Fitting an antibody to a helix of mixed chemistry

How does an antibody grip a surface where aromatic rings sit among charged and polar side chains? It has to cover the rings while leaving their neighbours with water or a hydrogen-bonding partner. That is the problem posed by a helix and its adjoining loop in a polymerase beta nucleotidyltransferase domain-containing protein from Conservatibacter flavescens. All structures and binding outcomes here are computed, and none has been checked by experiment.

Target: MMFGLTQRVIDKINTVFMAYPEVEKVIIYGSRAKGTFREGSDIDLAMIGEHLNENLRSRIYWQLDDLDTPYLFDLSLLSSITNEKLIADIKRDGQPFYIKNKENE

Starting antibody Fv: VH: EVQLVESGGGLIQPGGSLRLSCAASGLTVRRYAMHWVRQAPGKGLEWVSVLLRAGDTYYADSVKGRFTISRNNSKNTLYLQMNSLRAEDTAIYYCARNLNLALDSWGQGTLVTVSS VL: DIQMTQSPSSVSASVGDRVTITCRASQGIDSELAWYQQKPGKAPQLLIYAASTLQSGVPPRFSGSGSGTDFTLTITSLQPEDFASYYCQQSYSGPRLTFGGGTKVEIK

The two are predicted to dock like this:
């Protein structure tokens, strides 16, 4: 169990990301990355990829929302985040959640 | 066992407003993305709007700025507020639950007629 | 926006016939396509999701195939209750959806 999530939930989420070659890496941040989460805490994710755009973010978010999990998702493009406090928090506390092609090795 | 029941349709003049309701049982509205889909008489299906679990909303271009999708979780009810109604908004309006990237449960619809 | 083009717009058929309905997307949508049946005066009902997966309770004479841009719904032995309108729908542009224009299956 990582980030307070079962492997089954993590696998569901990563199956969505694996369908999008544009997603190179995903960072988890917020309470689940810091270890301060509660049982129902949101899953805060920032995606990295040169070819990602808002249309792709919206499609991926849509598929995450359709997963049969009790969790709500906050999905961002790391390159599009402008809040300085949030950027600093992600740099400080963010942890790798998904890395493209590492799952296939 | 899932049941969606739309209400609030009726005859309204152009420029008027109506609020549609979709009462759900056998599912919790907050747990799923919920859609409105409409069908003009004798015509095909047209997607209107969706409300995601976290509260994000999306609209077809033909209704954007005039329609607002919302829900009341304590009443387990989805709503569509329709303002500035036009003749082309005349349709049966269905609510539907999203599951497996498809609309697996539909209400029976409520008729909205926009006519002078 | 992704446009979904269904053909034919209508088909006349007899009980027992094989009926094929096609749906073409204006761009690749992988397998993110659903099929719906709508009988007169009734709400639509989901038949197939993910291009080829039958919804629970749907008779096995219905099948879906295709990926990318070209998709097919097949009814292998048409029954009296299958005379209805059929719609495809893409979810690739999620959360926005687009329906095809519909295909009416009528008694010959």
């Amino acid at each position: 169990m990582m980030f307070g999530l079962t492997q089954r939930v993590i696998d569901k989420i990563n199956t969505v990301f694996m369908a999008y070659p544009e997603v190179e890496k995903v960072i988890i941040y917020g309470s689940r990355a810091k270890g301060t989460f509660r049982e129902g805490s949101d899953i805060d994710l920032a995606m990295i990829g040169e070819h990602l755009n808002e249309n792709l973010r919206s499609r991926i978010y849509w598929q995450l929302d359709d997963l049969d999990t009790p969790y709500l998702f906050d999905l961002s493009l790391l390159s599009s985040i402008t809040n300085e406090k949030l950027i600093a928090d992600i740099k400080r506390d963010g942890q790798p959640f998904y890395i493209k092609n590492k799952e296939n090795e | 066992e899932v049941q969606l029941v739309e209400s609030g349709g009726g005859l309204i003049q152009p420029g008027g407003s109506l609020r549609l309701s979709c009462a759900a049982s056998g599912l919790t509205v907050r747990r799923y993305a919920m859609h409105w889909v409409r069908q003009a008489p004798g015509k095909g299906l047209e997607w209107v709007s969706v409300l995601l679990r976290a509260g994000d909303t999306y609209y077809a271009d033909s209704v954007k700025g005039r329609f607002t999708i919302s829900r009341n979780n304590s009443k387990n009810t989805l709503y569509l507020q329709m303002n500035s109604l036009r003749a082309e908004d005349t349709a049966i309006y269905y609510c539907a639950r999203n599951l497996n990237l498809a609309l697996d449960s539909w209400g029976q619809g409520t008729l909205v007629t926009v006519s002078s | 926006d992704i446009q979904m083009t269904q053909s034919p717009s209508s088909v006349s058929a007899s009980v027992g016939d094989r009926v094929t309905i096609t749906c073409r997307a204006s761009q690749g949508i992988d397998s993110e396509l659903a099929w719906y049946q709508q009988k007169p005066g009734k709400a639509p009902q989901l038949l197939i999701y993910a291009a080829s997966t039958l919804q629970s309770g749907v008779p096995p004479r219905f099948s879906g195939s295709g990926s990318g841009t070209d998709f097919t719904l097949t009814i292998t032995s048409l029954q009296p209750e299958d005379f209805a309108s059929y719609y495809c729908q893409q979810s690739y542009s999620g959360p926005r959806l687009t329906f095809g224009g519909g295909t009416k299956v009528e008694i010959k």

Numbering runs sequentially along each chain, and antibody residues are marked VH or VL. At the start, both chains surround the target's W62. VH L52 and D56 meet target Y61, VH R53 forms a salt bridge with D65, and VL Y92 lies against R59. Each step edits the running best, initially this design, and is compared with it.

Step 1. What comes of L to F at both VH positions 99 and 101, in CDR-H3? Result: the pair is predicted to weaken binding. VH F101 still covers target W62, Q63 and D66 but lacks the leucine's backbone hydrogen bond to D66, and VH F99 loses a faint contact with D66. Other polar links go too, including VH R31's salt bridge to target D68. The bulkier rings may shift the loop.

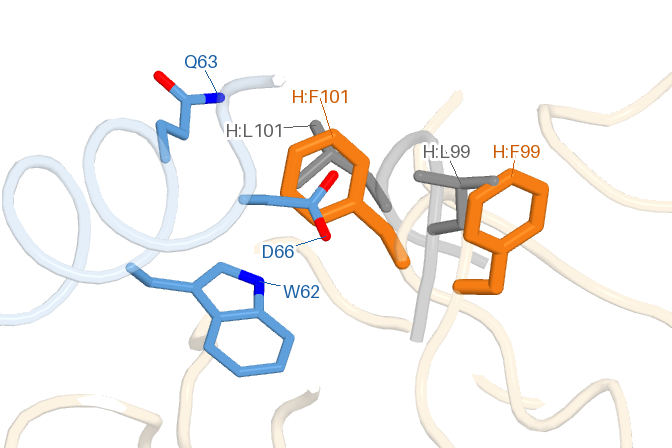
VH L99F and L101F with target W62, Q63 and D66, showing old side chains in gray, new ones in orange and target residues in blue. Dashes in these pictures mark polar contacts in a single prediction; the text goes by what most predictions agree on, which may be fewer bonds.

Step 2. What about L to E at VH position 99, with R to Q at VL position 96 in CDR-L3? Result: the calculation favors this pair, which becomes the running best. VH 99 only grazes target D66 before and after, and VL 96 makes no lasting contact either way. VL P95 gains contact with target S58, while VH R31 loses its salt bridge. These contacts do not explain the gain.

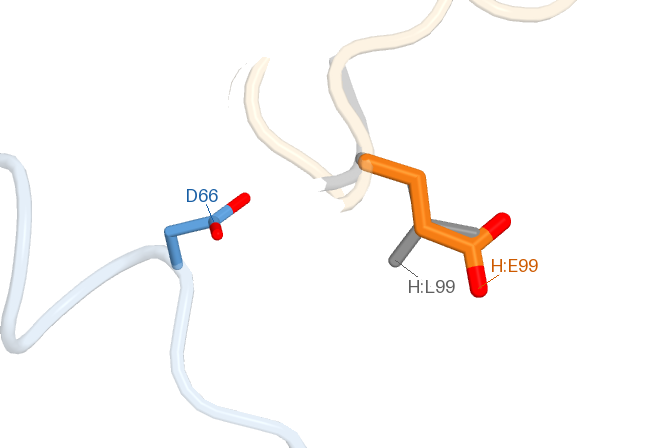
VH L99E beside target D66.

Step 3. How does P to K at VL position 95 fare? Result: it is predicted to impair binding severely. The proline rests against target S58 and W62, whereas the lysine variant cannot be placed reliably on the target. Proline also restricts the backbone, so the edit may alter the shape of CDR-L3 in this background.

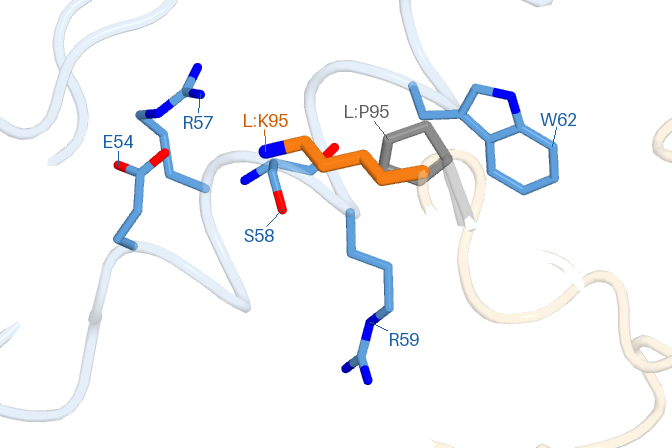
VL P95K, laid onto the earlier design's pose, with target E54, R57, S58, R59 and W62.

Step 4. What follows from N to T at VH position 98 and Q to E at VL position 96? Result: predicted binding is about the same, and the running best stays. VH T98 keeps the contact with target W62 but drops the asparagine's hydrogen bond to D66, and VL 96 remains uninvolved. VH Y58 gains a hydrogen bond to target R57 and contact with S58, perhaps offsetting the loss.

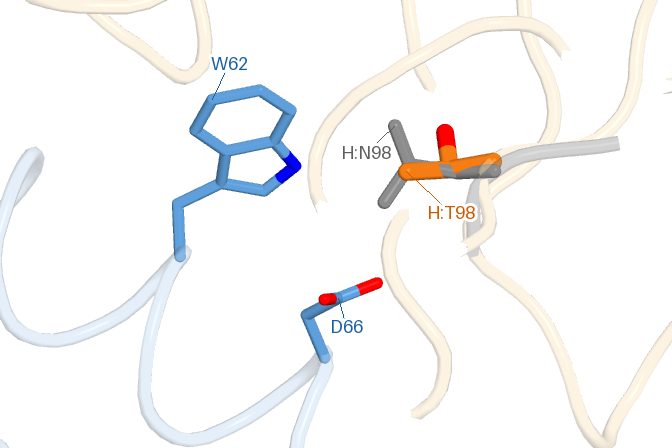
VH N98T with target W62 and D66.

Step 5. And E to L at VH position 99, with P to R at VL position 95? Result: the combination is expected to hurt. VL R95 trades the proline's packing against target S58 and W62 for a salt bridge to E54 and a hydrogen bond to S58. VH 99 moves from grazing target D66 to touching D68. Elsewhere, VL L97 leaves target W62 and VH D56 loses packing with Y61, which may outweigh the new polar links.

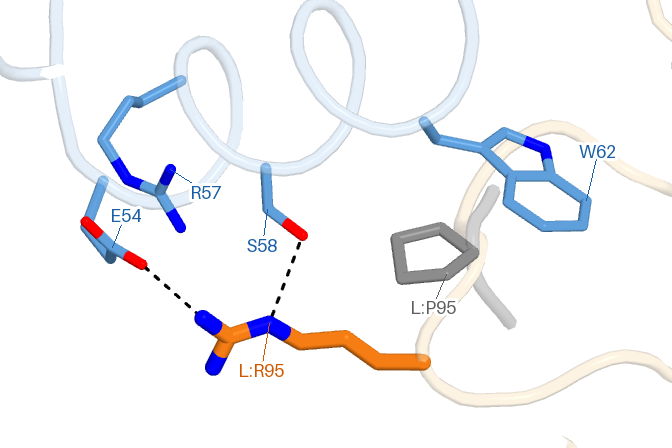
VL P95R with target E54, R57, S58 and W62.

Step 6. What does L to S at VH position 52, in CDR-H2, do? Result: the calculation disfavors it. The leucine spans target Y61, W62 and D65. Serine still touches both rings and hydrogen bonds to Y61, but no longer reaches D65. VH V50 and Y58 move against target W62 as VH L101 leaves it. A small hydroxyl probably replaces the leucine's nonpolar surface poorly.

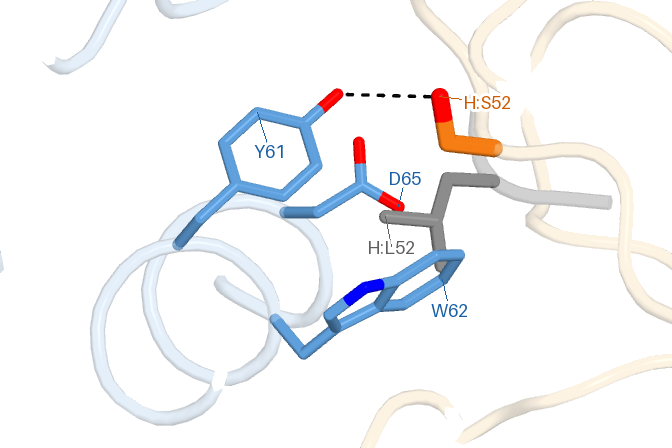
VH L52S with target Y61, W62 and D65.

Step 7. How do Y to R at VL position 92 and S to R at VL position 93 perform? Result: they are predicted to weaken binding sharply. VL Y92 lies along target R59 and hydrogen bonds to it, while R92 turns to target Y20 instead. VL 93, previously out of contact, now puts a positive charge near R59, making repulsion a plausible cause.

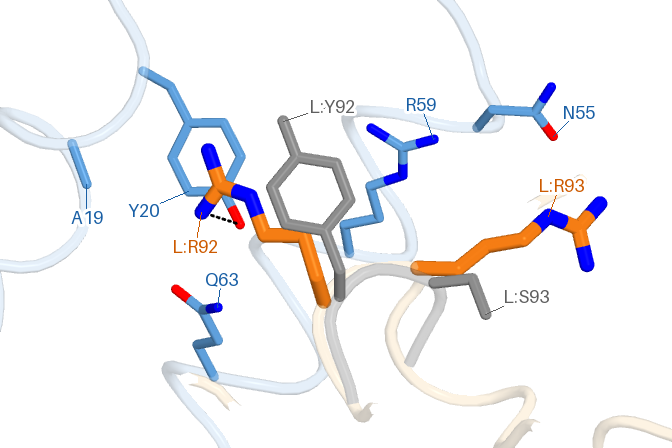
VL Y92R and S93R with target A19, Y20, N55, R59 and Q63.

Step 8. What happens with A to Y at VH position 33, in CDR-H1, and L to Y at VH position 101? Result: this is strongly disfavored by the calculation. VH A33 only brushes target D65, and VH L101 fits against W62, Q63 and D66. With both tyrosines, no dependable binding arrangement emerges. Crowding is possible, though neither ring is tested alone.

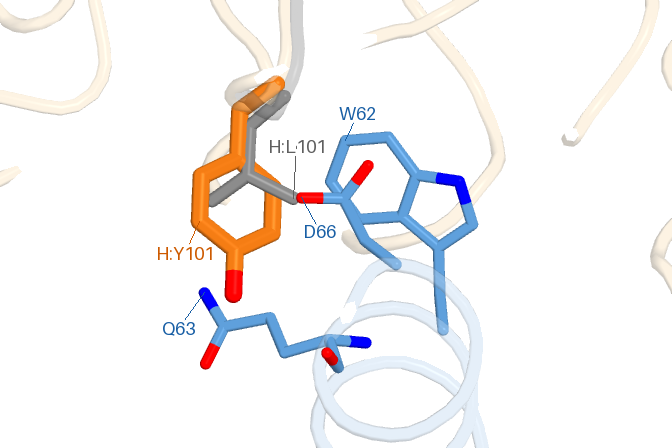
VH L101Y, laid onto the earlier design's pose, with target W62, Q63 and D66.

Step 9. What is the effect of G to S at VL position 94? Result: the edit is expected to hurt greatly. The glycine skims target S58, R59 and W62, and the serine variant has no convincing placement. There may be no room for a side chain, or the loop may need backbone angles that glycine adopts most easily.

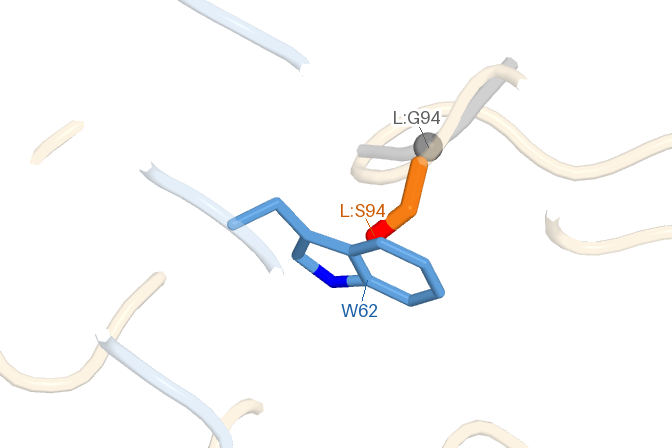
VL G94S, laid onto the earlier design's pose, with target W62.

Step 10. What about A to V at VH position 54, with Y to G at VL position 92? Result: predicted binding is impaired by a wide margin, and the complex becomes uncertain. VH A54 lightly touches target Y61, D65, L72 and F73, where a branched valine might not fit. Glycine at VL 92 removes the ring that meets target R59. Either edit could be responsible.

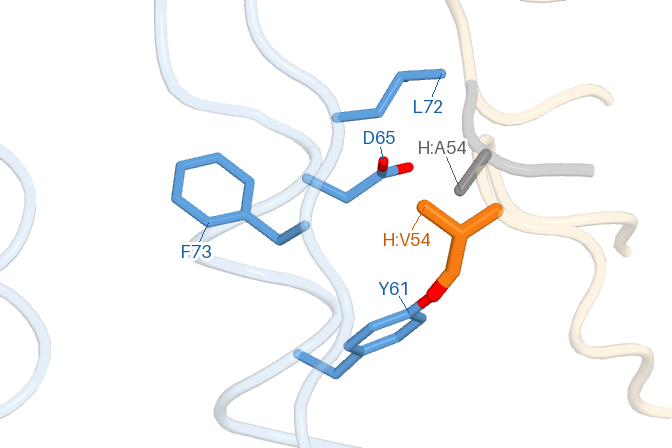
VH A54V with target Y61, D65, L72 and F73.

Step 11. How does Y to R at VL position 92 do alongside S to N at VL position 93? Result: the pair is predicted to weaken binding. VL R92 keeps the packing and backbone hydrogen bond with target R59, but loses the tyrosine's side-chain bond and brings like charges together. VL N93, like the serine, stays out of contact. The loss is milder than in step 7, suggesting that the arginine at 93 adds its own penalty there.

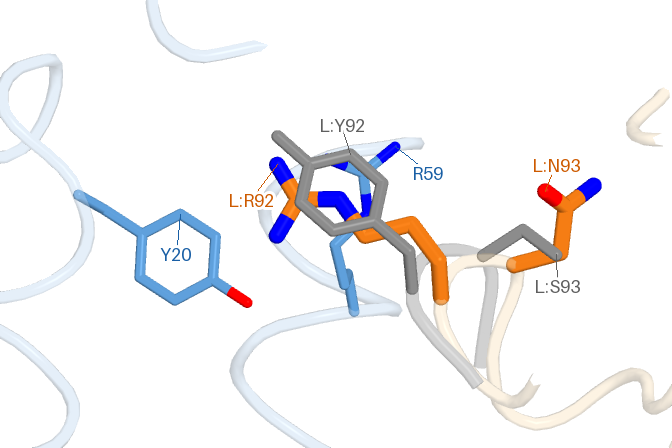
VL Y92R and S93N with target Y20 and R59.

Step 12. What comes of E to I at VL position 32, in CDR-L1, and G to N at VL position 94? Result: the calculation disfavors them heavily. VL E32 just reaches target Q63, and VL G94 sits close by S58, R59 and W62. The variant finds no reliable position. Step 9 suggests that losing the glycine could suffice, so the isoleucine's effect is unknown.

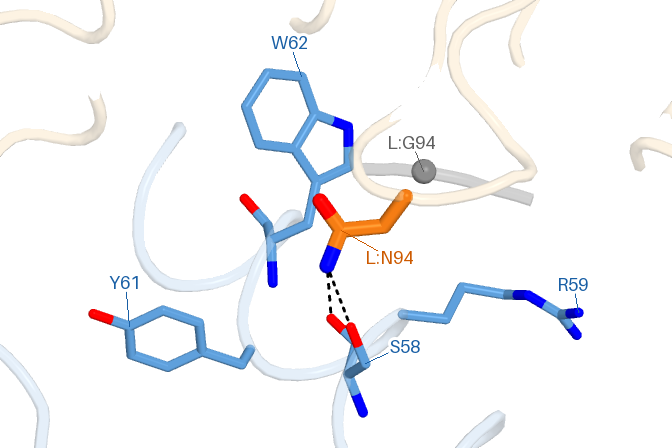
VL G94N with target S58, R59, Y61 and W62.

Step 13. And L to K at VH position 101, with L to Y at VL position 97? Result: a large weakening of binding is predicted. Both leucines touch target W62, and VH L101 also meets Q63 and D66. The variant's placement is unresolved. Lysine could in principle pair with D66, but charge and extra bulk may disturb the nonpolar shell around the tryptophan.

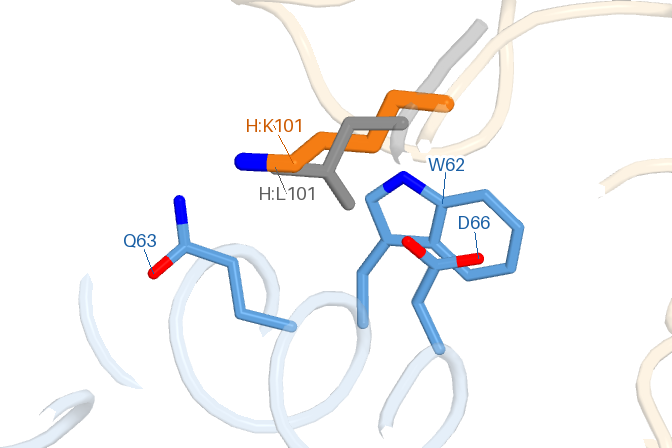
VH L101K with target W62, Q63 and D66.

Step 14. What do E to D at VL position 32 and Y to T at VL position 92 bring? Result: they are expected to hurt considerably. Either acid at VL 32 only grazes target Q63. VL T92 retains the backbone hydrogen bond to target R59 but loses the tyrosine's packing and side-chain bond, and VH L52 slips off target D65. The missing ring is the likelier cause, though it is not isolated.

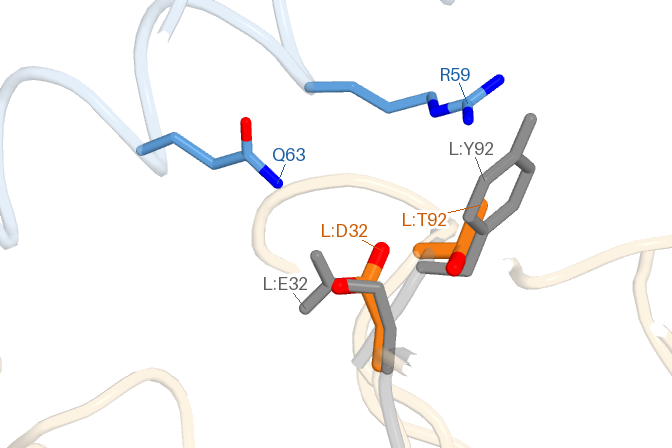
VL Y92T and E32D with target R59 and Q63.

Step 15. What happens when N to S at VH position 98 accompanies P to K at VL position 95? Result: the pair is predicted to strengthen binding and becomes the running best. VL K95 gives up the proline's contacts with target S58 and W62 and hydrogen bonds to N55. VH S98 leaves W62 and loses the hydrogen bond to D66. VH V50 and Y58 take over from VH L101 against W62, Y58 bonds to target S58, and VH R53 loses its salt bridge. Only the serine separates this variant from step 3, so it may permit a rearrangement that accommodates the lysine.

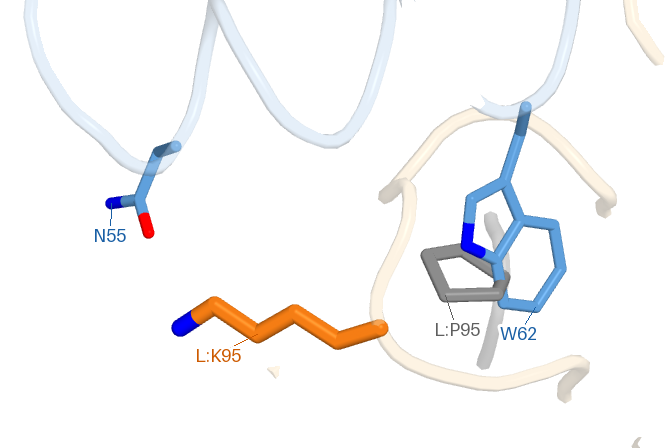
VL P95K with target N55 and W62, the old binder laid onto the new pose.

Step 16. How does E to Y at VL position 32 fare? Result: it is predicted to improve binding and becomes the running best. Where the glutamate hardly reaches target Q63, the tyrosine both lies against it and hydrogen bonds to it. A ring carrying a hydroxyl seems well matched to glutamine's short hydrocarbon stretch and amide tip.

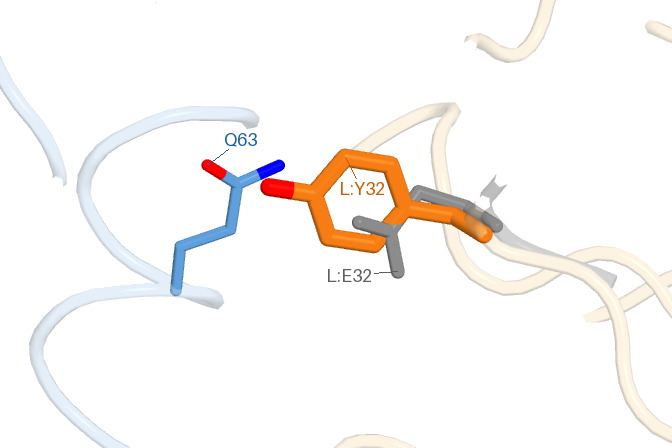
VL E32Y with target Q63.

The best design overall comes from step 16 and carries VH N98S and L99E with VL E32Y, P95K and R96Q. Its interface is modelled with confidence, and its predicted binding is far better than at the start.

Final design: VH: EVQLVESGGGLIQPGGSLRLSCAASGLTVRRYAMHWVRQAPGKGLEWVSVLLRAGDTYYADSVKGRFTISRNNSKNTLYLQMNSLRAEDTAIYYCARSENLALDSWGQGTLVTVSS VL: DIQMTQSPSSVSASVGDRVTITCRASQGIDSYLAWYQQKPGKAPQLLIYAASTLQSGVPPRFSGSGSGTDFTLTITSLQPEDFASYYCQQSYSGKQLTFGGGTKVEIK

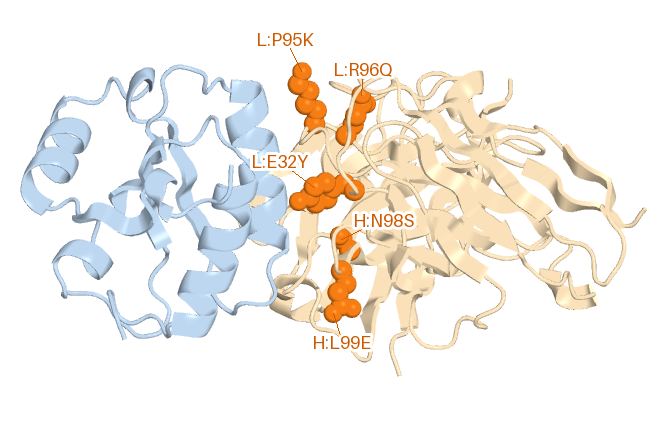
The final complex, with the target pale blue, the binder pale orange and side chains that differ from the start as orange spheres.

So what does this target want? The predictions favor nonpolar cover for its Y61 and W62, supplied by leucine at VH 52 together with VH V50 and Y58. Polar links surround that core: VH D56 bonds to target Y61, VH R53 to the backbone of D65 and Y71, and the backbones of VH N100 and L101 to D66. In VL, the predictions favor tyrosine at 92 against target R59, tyrosine at 32 against Q63, and glycine at 94, whose backbone bonds to S58 and W62. Lysine at VL 95 is favored only alongside serine at VH 98.

They disfavor positive charge near target R59, a side chain at VL 94 and shrinking VH L52 to serine. Every variant that replaces VH L101 or VL Y92 is also disfavored, although each carries a second edit.